# Side-chain swaps in an antibody Fv against ribosomal protein bS6

The target was small ribosomal subunit protein bS6 from Chloroflexota.

Target sequence: MRSYELVFILQPELDDTAVEGLVEKVKGWITEAGGTVSKIDRWGKRRLAYPINKRREGQYILFDMNMPPAFSNELERNLRFQEQVMRFLIVNRD

Starting Fv, numbered sequentially along each chain: VH: QVQLVQSGAEVKKPGASVKVSCKAFGYTLTSPVAHWVRQAPGQGLEWVGWIDLDDGETNYAQKFQGRVTMTRDTSISTAYMELSRLRSDDTAVYYCARPIDVITDRLIWGQGTMVTVSS VL: DIQMTQSPSSVSASVGDRVTIACRASESVIVLLNWYQQRPGKAPQLLIYAASRLESGVPSRFSGSGSGTDFTLTINSLQPEDFATYYCQQHVSSPLTFGGGTKLEIK

Structure prediction before any mutation:
């Protein structure tokens, strides 16, 4: 288990229900891999530094989490397949 | 490997305009965005704005609003920045910088174009 | 606008020294912070992205750390080719903003 920070940016069109559904989905992947999500920050809709997928805003979610290092590649792959996730970064905090 | 090549140095008088070009060679970049950043002699880096090369949408730093125009020609993978009503404090190296892709947020930079504004 | 403050503005050090450069954001930038190296007469080049990830080809003597508002670039065992100016830059929002730079001179 190692500590990670995940930043992911969702489409600005998503309503609160859709945002929470996606947050729970991502959290579920981490917990099913044996990890834990210790903190979830919802920064809300923020103006982007430049457009992503023609959007000028995005909804920022930050996870503080622990997971097996071997899961990080699968988490990235799963996030890439989520159409509503415009951008993400996973950073090792150990 | 992607390379950004900019047009050559310019010497201009106050009140004139300058147009700098930035052409991408190599891999197709997945991000359509091109940033422009300038650096006055001995000074730090200052963001001028960005252009989306797919649709021409722009966003300019407030300092440059009304004097800068960014355009593109997608047929030759080229971004342009034009700065009008030049004054001596516009003397700087002007860089284009483009994200390698939208996921990693890593910028590659052109070699820079020196614009000198003097009487 | 998010202001980026770097310190020190310059440092003079010897080959083999450890050098630390600080960068502070006026509001949280999470980990969306890059470090650039600019050698005299050259364009900036990316060293570190996402606060701590080394760009391909960057020597391991470079490291970055931090999250939120406080960030550090460290160069362990300084080499002659590390003579340059270093900039931090945030990618959270427009306008993109840079630190004022830290000029590293080798004694």
């Amino acid at each position: 288990m190692r500590s990670y920070e995940l930043v992911f940016i969702l489409q600005p069109e998503l309503d609160d229900t859709a945002v929470e559904g996606l947050v729970e989905k991502v959290k579920g992947w981490i917990t099913e891999a044996g990890g834990t999500v210790s903190k979830i920050d919802r920064w809300g809709k923020r103006r982007l530094a430049y457009p992503i997928n023609k959007r000028r805003e995005g909804q920022y979610i930050l996870f503080d989490m622990n997971m097996p290092p071997a899961f990080s590649n699968e988490l990235e792959r799963n996030l890439r397949f989520q159409e509503q996730v415009m951008r993400f970064l996973i950073v090792n905090r150990d | 490997q992607v390379q950004l090549v900019q047009s050559g140095a310019e010497v201009k008088k106050p009140g004139a305009s300058v147009k700098v070009s930035c052409k991408a060679f190599g891999y197709t970049l997945t991000s359509p965005v091109a940033h422009w950043v300038r650096q006055a002699p001995g000074q730090g880096l200052e963001w001028v704005g960005w252009i989306d090369l797919d649709d021409g949408e722009t966003n300019y730093a407030q300092k440059f609003q009304g004097r800068v125009t960014m355009t593109r020609d997608t047929s030759i993978s080229t971004a342009y920045m034009e700065l009008s009503r030049l004054r001596s404090d516009d003397t700087a190296v002007y860089y284009c910088a483009r994200p390698i892709d939208v996921i990693t947020d890593r910028l590659i930079w052109g070699q820079g174009t020196m614009v000198t504004v003097s009487s | 606008d998010i202001q980026m403050t770097q310190s020190p503005s310059s440092v003079s050090a010897s080959v083999g020294d450890r050098v630390t450069i600080a960068c502070r954001a006026s509001e949280s930038v999470i980990v969306l912070l890059n470090w650039y190296q600019q050698r005299p007469g050259k364009a900036p080049q990316l060293l570190i992205y996402a606060a701590s990830r080394l760009e391909s080809g960057v020597p391991s003597r470079f490291s970055g750390s931090g999250s939120g508002t406080d960030f550090t670039l460290t160069i362990n065992s300084l080499q002659p080719e590390d003579f340059a100016t270093y900039y931090c830059q945030q990618h959270v929002s427009s306008p993109l903003t840079f630190g004022g730079g830290t000029k590293l001179e080798i004694k």

All structures and effects on binding were computational predictions, not measurements.

## Step 1: heavy Ile103Asn

Next to the starting design, the heavy Ile103Asn variant was predicted to bind the target better. In CDR-H3, the isoleucine had only grazed target Arg80 and the strand from Arg87 to Leu89. Asparagine hydrogen-bonded through its backbone to target Arg87 and through its side chain to the backbone of target Phe88.

A small amide can pair with exposed main-chain groups as a hydrocarbon cannot, which probably outweighed losses elsewhere, including the salt bridge from heavy Asp105 to target Arg87. The variant became the parent, the design on which further swaps were made.

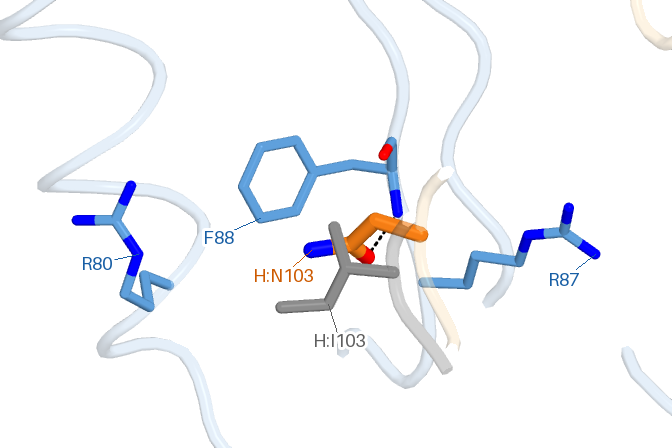
Heavy Ile103Asn, with the old side chain in gray, the new one in orange and target Arg80, Arg87 and Phe88 in blue. In every panel, a dashed line is a polar contact in that particular model; the discussion ignores those that don't recur across predictions.

## Step 2: light Ser93Glu

The light Ser93Glu variant's predicted affinity was maintained. Both side chains at this CDR-L3 position merely brushed target Arg47, Leu48 and Ala49, and the added carboxylate formed no salt bridge with the nearby arginine. The parent was kept.

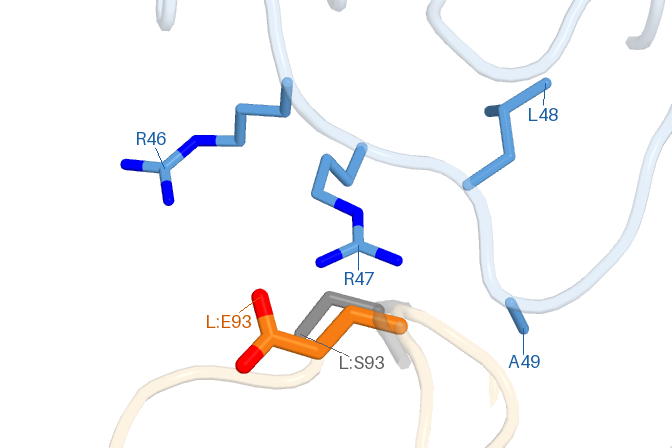
Light Ser93Glu beside target Arg46, Arg47, Leu48 and Ala49.

## Step 3: heavy Asp52Phe + heavy Asn103Asp

Computed against the parent, heavy Asp52Phe + heavy Asn103Asp was negative for binding. In CDR-H2, phenylalanine rested against target Pro51 but gave up the salt bridge to target Lys54. In CDR-H3, aspartate kept the backbone hydrogen bond to target Arg87 but lost the bond to the main chain of target Phe88, plausibly because a carboxylate lacks the amide's donor. Either swap or both could have been responsible, and neither was retained.

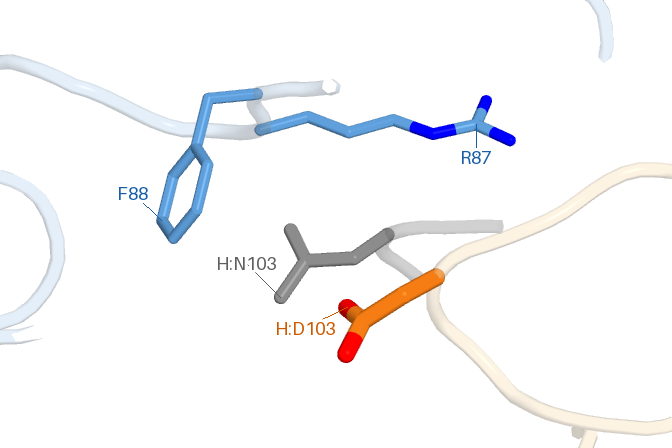
Heavy Asn103Asp with target Arg87 and Phe88.

## Step 4: heavy Val102Gln

Modelled affinity improved after heavy Val102Gln. The backbone of this CDR-H3 valine had hydrogen-bonded to target Arg87, whereas glutamine lay only loosely against that residue and the target loop from Pro51 to Asn53. Elsewhere, heavy Asp54 settled against target Lys54. A polar side chain may have suited the loop's edge, but the contacts did not clearly explain the gain. The swap was carried forward.

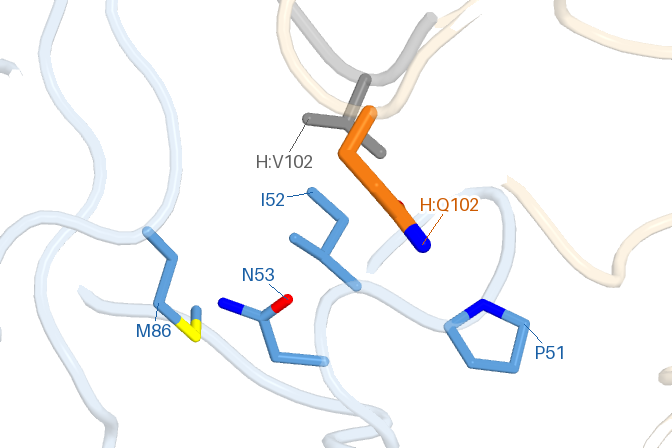
Heavy Val102Gln near target Pro51, Ile52, Asn53 and Met86.

## Step 5: heavy Glu57Asp + light Ser52Arg

With heavy Glu57Asp + light Ser52Arg, engagement of the target was expected to intensify. Light Ser52, in CDR-L2, had scarcely reached target Val91 and Asn92. The longer, positively charged arginine formed a salt bridge with target Glu5 and a hydrogen bond to the backbone of target Asn92. In CDR-H2, the shortened acid kept its salt bridge to target Arg56 but no longer lay along it.

Backbone hydrogen bonds also appeared from heavy Thr58 to target Arg56 and from light Ser94 to target Leu48. The arginine's new contacts offered a plausible explanation, but neither swap was tested alone. Both entered the parent.

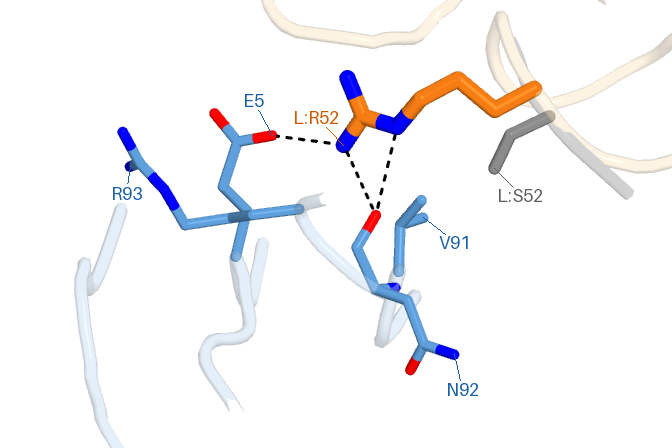
Light Ser52Arg among target Glu5, Val91, Asn92 and Arg93.

## Step 6: light Arg53Lys

The light Arg53Lys variant was predicted to bind about as well as the parent. Lysine preserved this CDR-L2 position's hydrogen bond to the backbone of target Ile90, and both it and light Arg52 gained contact with target Val91. Either long, basic donor apparently served, and arginine stayed.

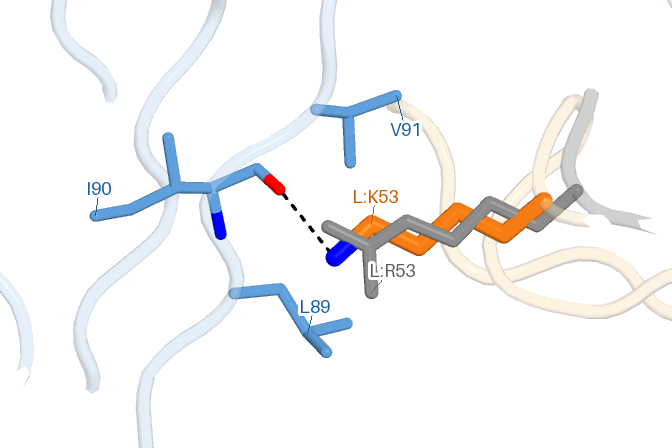
Light Arg53Lys alongside target Leu89, Ile90 and Val91.

## Step 7: heavy Ser31Thr + light Glu27Asp

The computed affinity of the heavy Ser31Thr + light Glu27Asp variant held level. In CDR-H1, threonine, larger by a methyl group, made closer contact with target Tyr50. In CDR-L1, the shorter acid still paired with target Arg46. Light Ser94 gained a hydrogen bond to the backbone of target Ala49, while heavy Val33 lost its packing against target Pro51. Neither conservative swap was adopted.

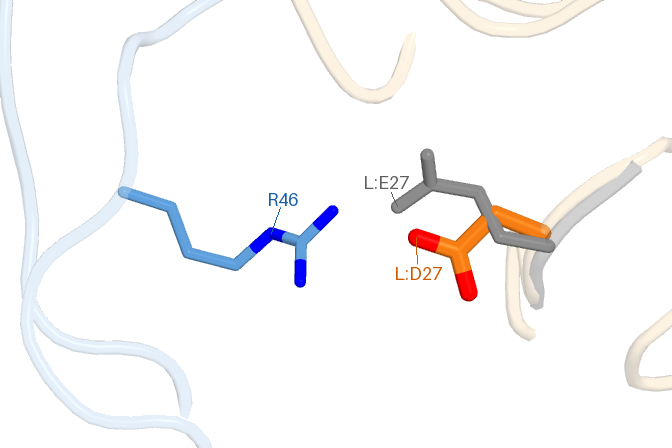
Light Glu27Asp and target Arg46.

## Step 8: light Ser94Asn

Relative to the parent, the modelled effect of light Ser94Asn on binding was flat. Both residues at this CDR-L3 position sat against target Ala49 and bonded backbone to backbone with target Leu48, an interaction that needs no particular side chain. Heavy Val33 again drew away from target Pro51. Serine was retained.

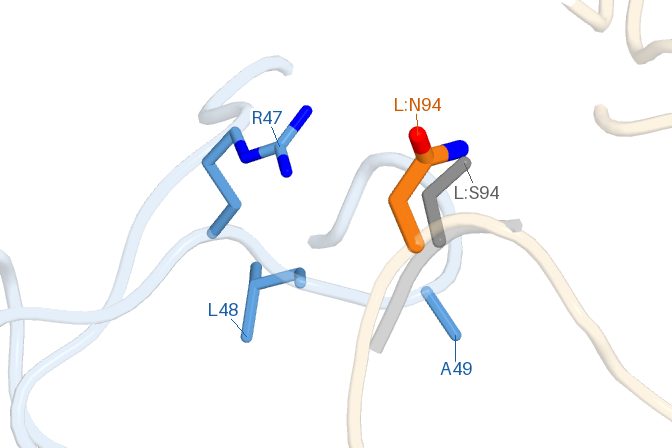
Light Ser94Asn next to target Arg47, Leu48 and Ala49.

## Step 9: heavy Asn103Ile

Predicted affinity was reduced after heavy Asn103Ile, which restored the starting residue. The backbone hydrogen bond to target Arg87 survived, but the side-chain bond to the main chain of target Phe88 disappeared, as did the contact of light Val31 with target Val91. This suggested that asparagine's advantage over isoleucine lay in engaging target Phe88. The parent kept asparagine.

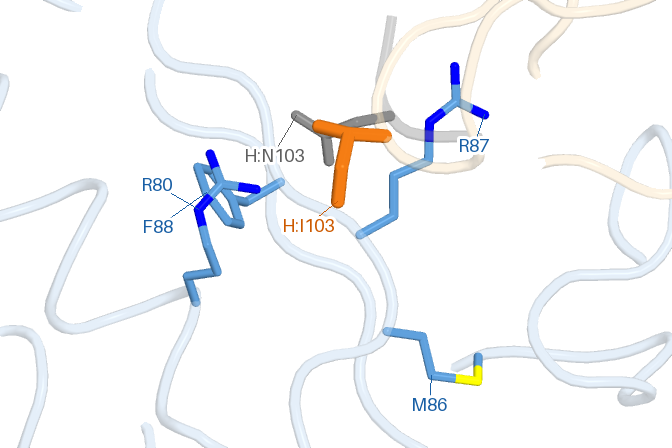
Heavy Asn103Ile with target Arg80, Met86, Arg87 and Phe88.

## Step 10: heavy Asp105Gly

The heavy Asp105Gly variant's engagement with the target was predicted to strengthen. In the parent, this CDR-H3 aspartate leaned on and hydrogen-bonded to target Tyr50, and had regained its salt bridge with target Arg87. Glycine surrendered these interactions. Heavy His35 and Pro99 also lost their packing against target Tyr50, and heavy Trp50 its bond to the backbone of target Ala49.

In exchange, the backbone of heavy Gln102 bonded to target Tyr50, heavy Asp52 met target Pro51, and heavy Asp55 met target Lys54. The contacts alone did not account for the gain. Glycine may have let CDR-H3 relax, or spared the cost of partly burying a charge. The variant became the parent.

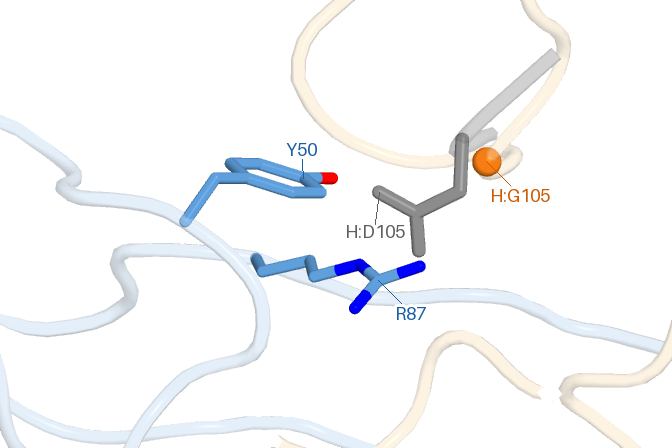
Heavy Asp105Gly beside target Tyr50 and Arg87.

## Step 11: heavy Asp57Gly

Next to the parent, the heavy Asp57Gly variant was modelled as binding about equally well. Removing this CDR-H2 side chain abolished the salt bridge to target Arg56. Ion pairs open to water often contribute little, which may have been the case here. Aspartate remained.

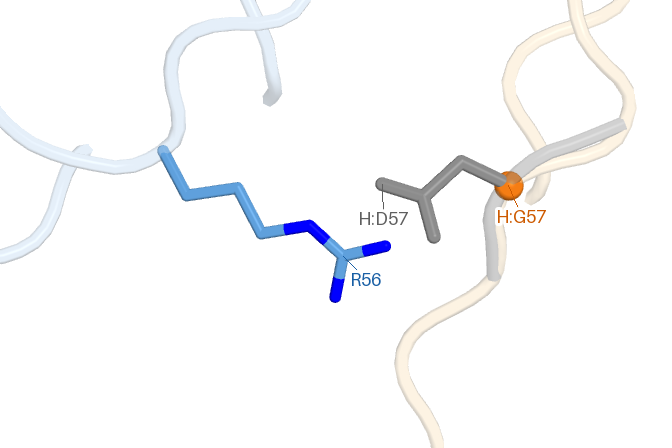
Heavy Asp57Gly and target Arg56.

## Step 12: light Ala50Phe

The light Ala50Phe variant's predicted affinity decreased sharply. The CDR-L2 alanine had made only marginal contact with target Leu89 and Val91, and the ring pressed against both. Although heavy His35 returned to target Tyr50, light His91 lost its backbone hydrogen bond to target Arg87, heavy Asn103 its packing against target Phe88, and heavy Asp55 its contact with target Lys54.

Losses across both chains suggested that the ring, though chemically matched to the hydrophobic patch, was too bulky and shifted the target's seating. The swap was discarded.

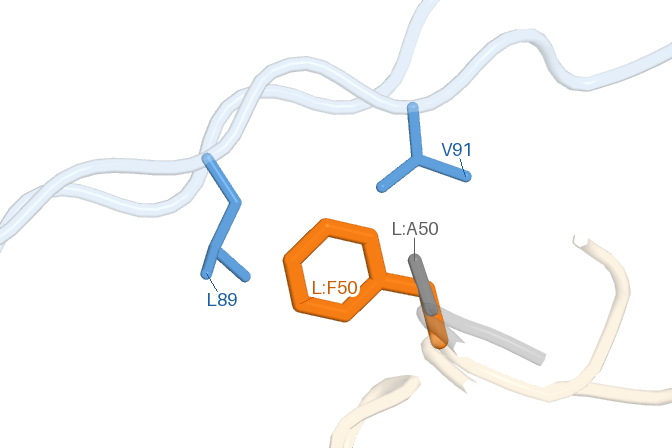
Light Ala50Phe with target Leu89 and Val91.

## Step 13: light Leu32Asp

Computed against the parent, light Leu32Asp was neutral for binding. The CDR-L1 leucine had rested on target Arg87, and aspartate formed a salt bridge with it instead. Several heavy-chain contacts with the target loop from Ala49 to Lys54 were also exchanged. Arginine offers both a nonpolar stem and a charged tip, and either appeared usable. Leucine was kept.

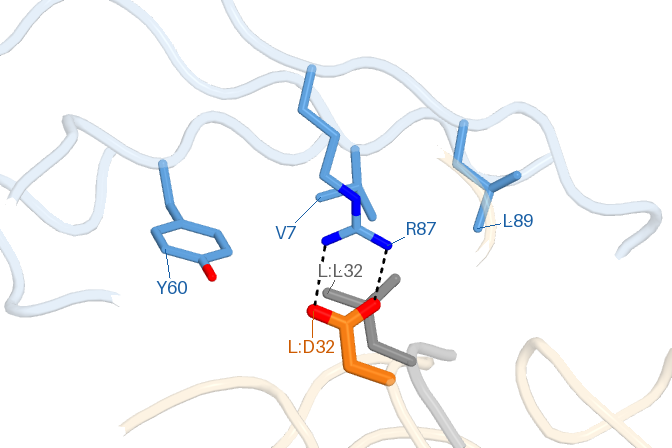
Light Leu32Asp among target Val7, Tyr60, Arg87 and Leu89.

## Step 14: heavy Gln102Lys + light Leu32Phe

Expected affinity was essentially unchanged after heavy Gln102Lys + light Leu32Phe. Lysine kept the backbone hydrogen bonds that glutamine by then made to target Tyr50 and Arg87, and added a side-chain bond to the main chain of target Met86. Phenylalanine extended the leucine's contact with target Arg87 to target Val7 and Leu89. The richer set of contacts brought no evident benefit, and the parent stood.

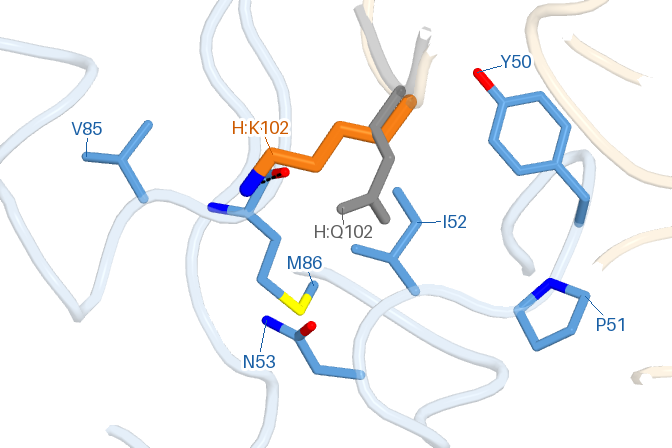
Heavy Gln102Lys near target Tyr50, Pro51, Ile52, Asn53, Val85 and Met86.

## Step 15: heavy Asn103Tyr

The heavy Asn103Tyr variant's engagement was predicted to remain steady. Tyrosine lost the hydrogen bond to the main chain of target Phe88, but kept its backbone bond to target Arg87 and spread across target Arg80, Arg87 and Phe88. Neighbouring heavy Gln102 traded a bond to target Arg87 for one to target Met86. Aromatic packing seemingly replaced the amide's contribution, as isoleucine had not. Asparagine stayed in the parent.

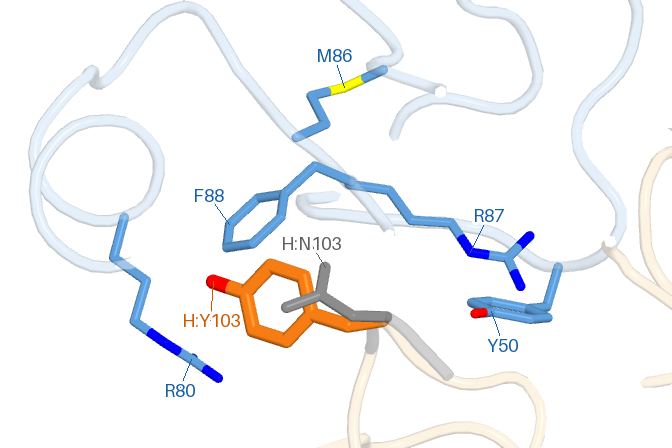
Heavy Asn103Tyr with target Tyr50, Arg80, Met86, Arg87 and Phe88.

## Step 16: heavy Asp52Glu

The heavy Asp52Glu variant was computed to bind much as the parent did. The longer acid stayed against target Pro51 but lost the salt bridge to target Lys54. That pairing appeared dispensable, perhaps because heavy Asp54 also engaged the lysine. The swap was not taken up.

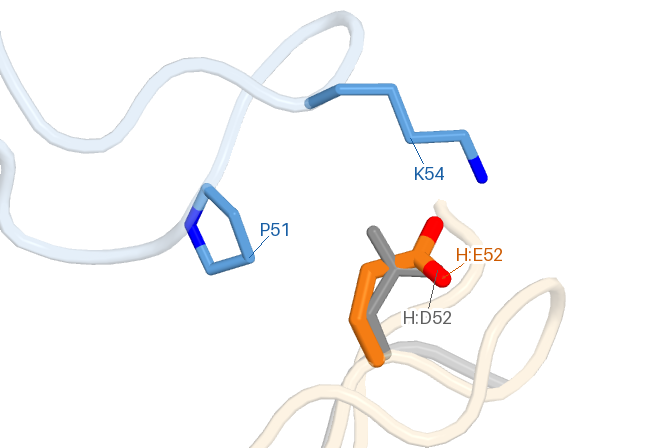
Heavy Asp52Glu beside target Pro51 and Lys54.

## Step 17: light Arg53Lys

Predicted affinity was maintained when light Arg53Lys was made in the parent that now carried heavy Gly105. Lysine again kept the bond to the backbone of target Ile90 and lay against target Val91, while light Ala50 closed on target Leu89. As in step 6, the basic residues seemed interchangeable, and arginine was retained.

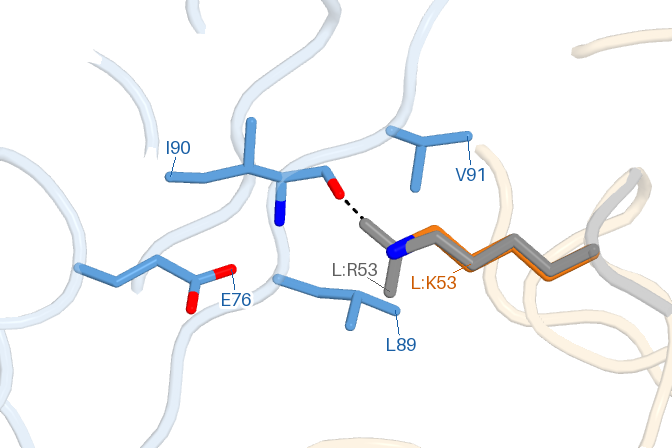
Light Arg53Lys near target Glu76, Leu89, Ile90 and Val91.

## Step 18: light Ser28Asp

Against the parent, the computed outcome of light Ser28Asp was flat for binding. Both small CDR-L1 side chains sat against target Trp43, and the new charge found no partner. Light Ser94 gained contact with target Arg47 but lost its side-chain bond to the backbone of target Leu48. The parent was left unchanged.

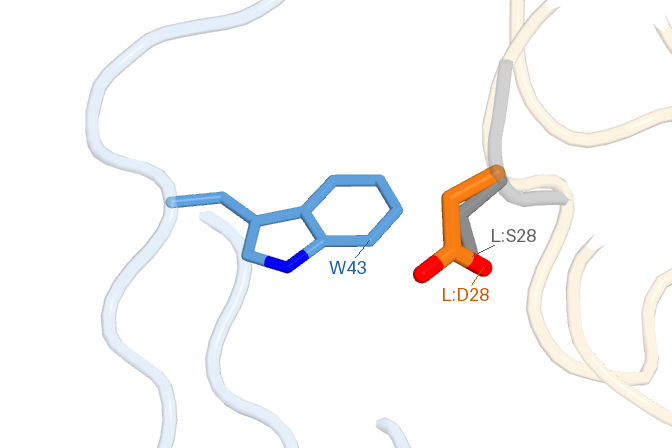
Light Ser28Asp and target Trp43.

## The combined swaps

The best design was the parent established in step 10, carrying heavy Glu57Asp + heavy Val102Gln + heavy Ile103Asn + heavy Asp105Gly + light Ser52Arg. It was predicted to bind far better than the start, and its interface was modelled with confidence.

Final sequence: VH: QVQLVQSGAEVKKPGASVKVSCKAFGYTLTSPVAHWVRQAPGQGLEWVGWIDLDDGDTNYAQKFQGRVTMTRDTSISTAYMELSRLRSDDTAVYYCARPIDQNTGRLIWGQGTMVTVSS VL: DIQMTQSPSSVSASVGDRVTIACRASESVIVLLNWYQQRPGKAPQLLIYAARRLESGVPSRFSGSGSGTDFTLTINSLQPEDFATYYCQQHVSSPLTFGGGTKLEIK

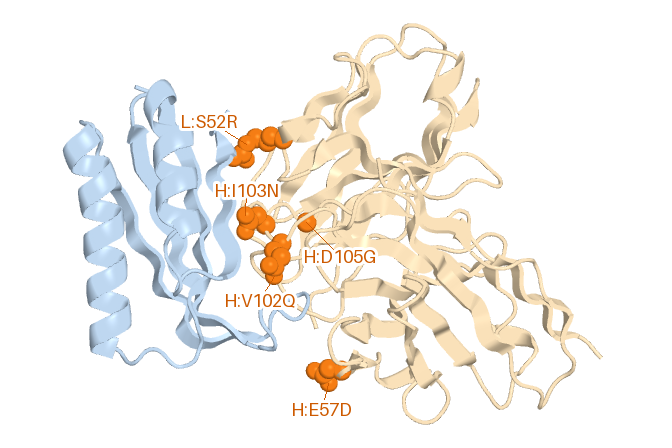
The whole final complex, with the target in pale blue, the binder in pale orange and the side chains that differ from the start as orange spheres.

The predictions favored hydrogen bonding along the target strand from Arg87 to Asn92. Heavy position 103 did best with a side chain that engaged target Phe88, whether the amide of asparagine or the ring of tyrosine. Glutamine was preferred to valine at heavy 102, and glycine to aspartate at heavy 105. Light 53 accepted either arginine or lysine as a donor to the target backbone. Light Arg52 reached target Glu5 and Asp94 in the final model, although its benefit was seen only together with heavy Glu57Asp.

Nonpolar contacts flanked this strand. Heavy Val33 and Trp50 covered the target loop around Tyr50 and Pro51, while light Ile30 and Val92 covered target Val7, Trp43, Tyr60 and Leu62. These binder positions were never varied, so their importance was inferred from the structure alone. Acidic residues faced target Arg46, Lys54 and Arg56, but the salt bridges from heavy 52 and 57 could each be lost without predicted cost, and light 32 accepted nonpolar or acidic side chains.

The predictions disfavored isoleucine at heavy 103, the combination heavy Asp52Phe + heavy Asn103Asp, and above all a bulky ring in place of light Ala50. They favored keeping that position small, and gave little reward for added contacts or charges in themselves.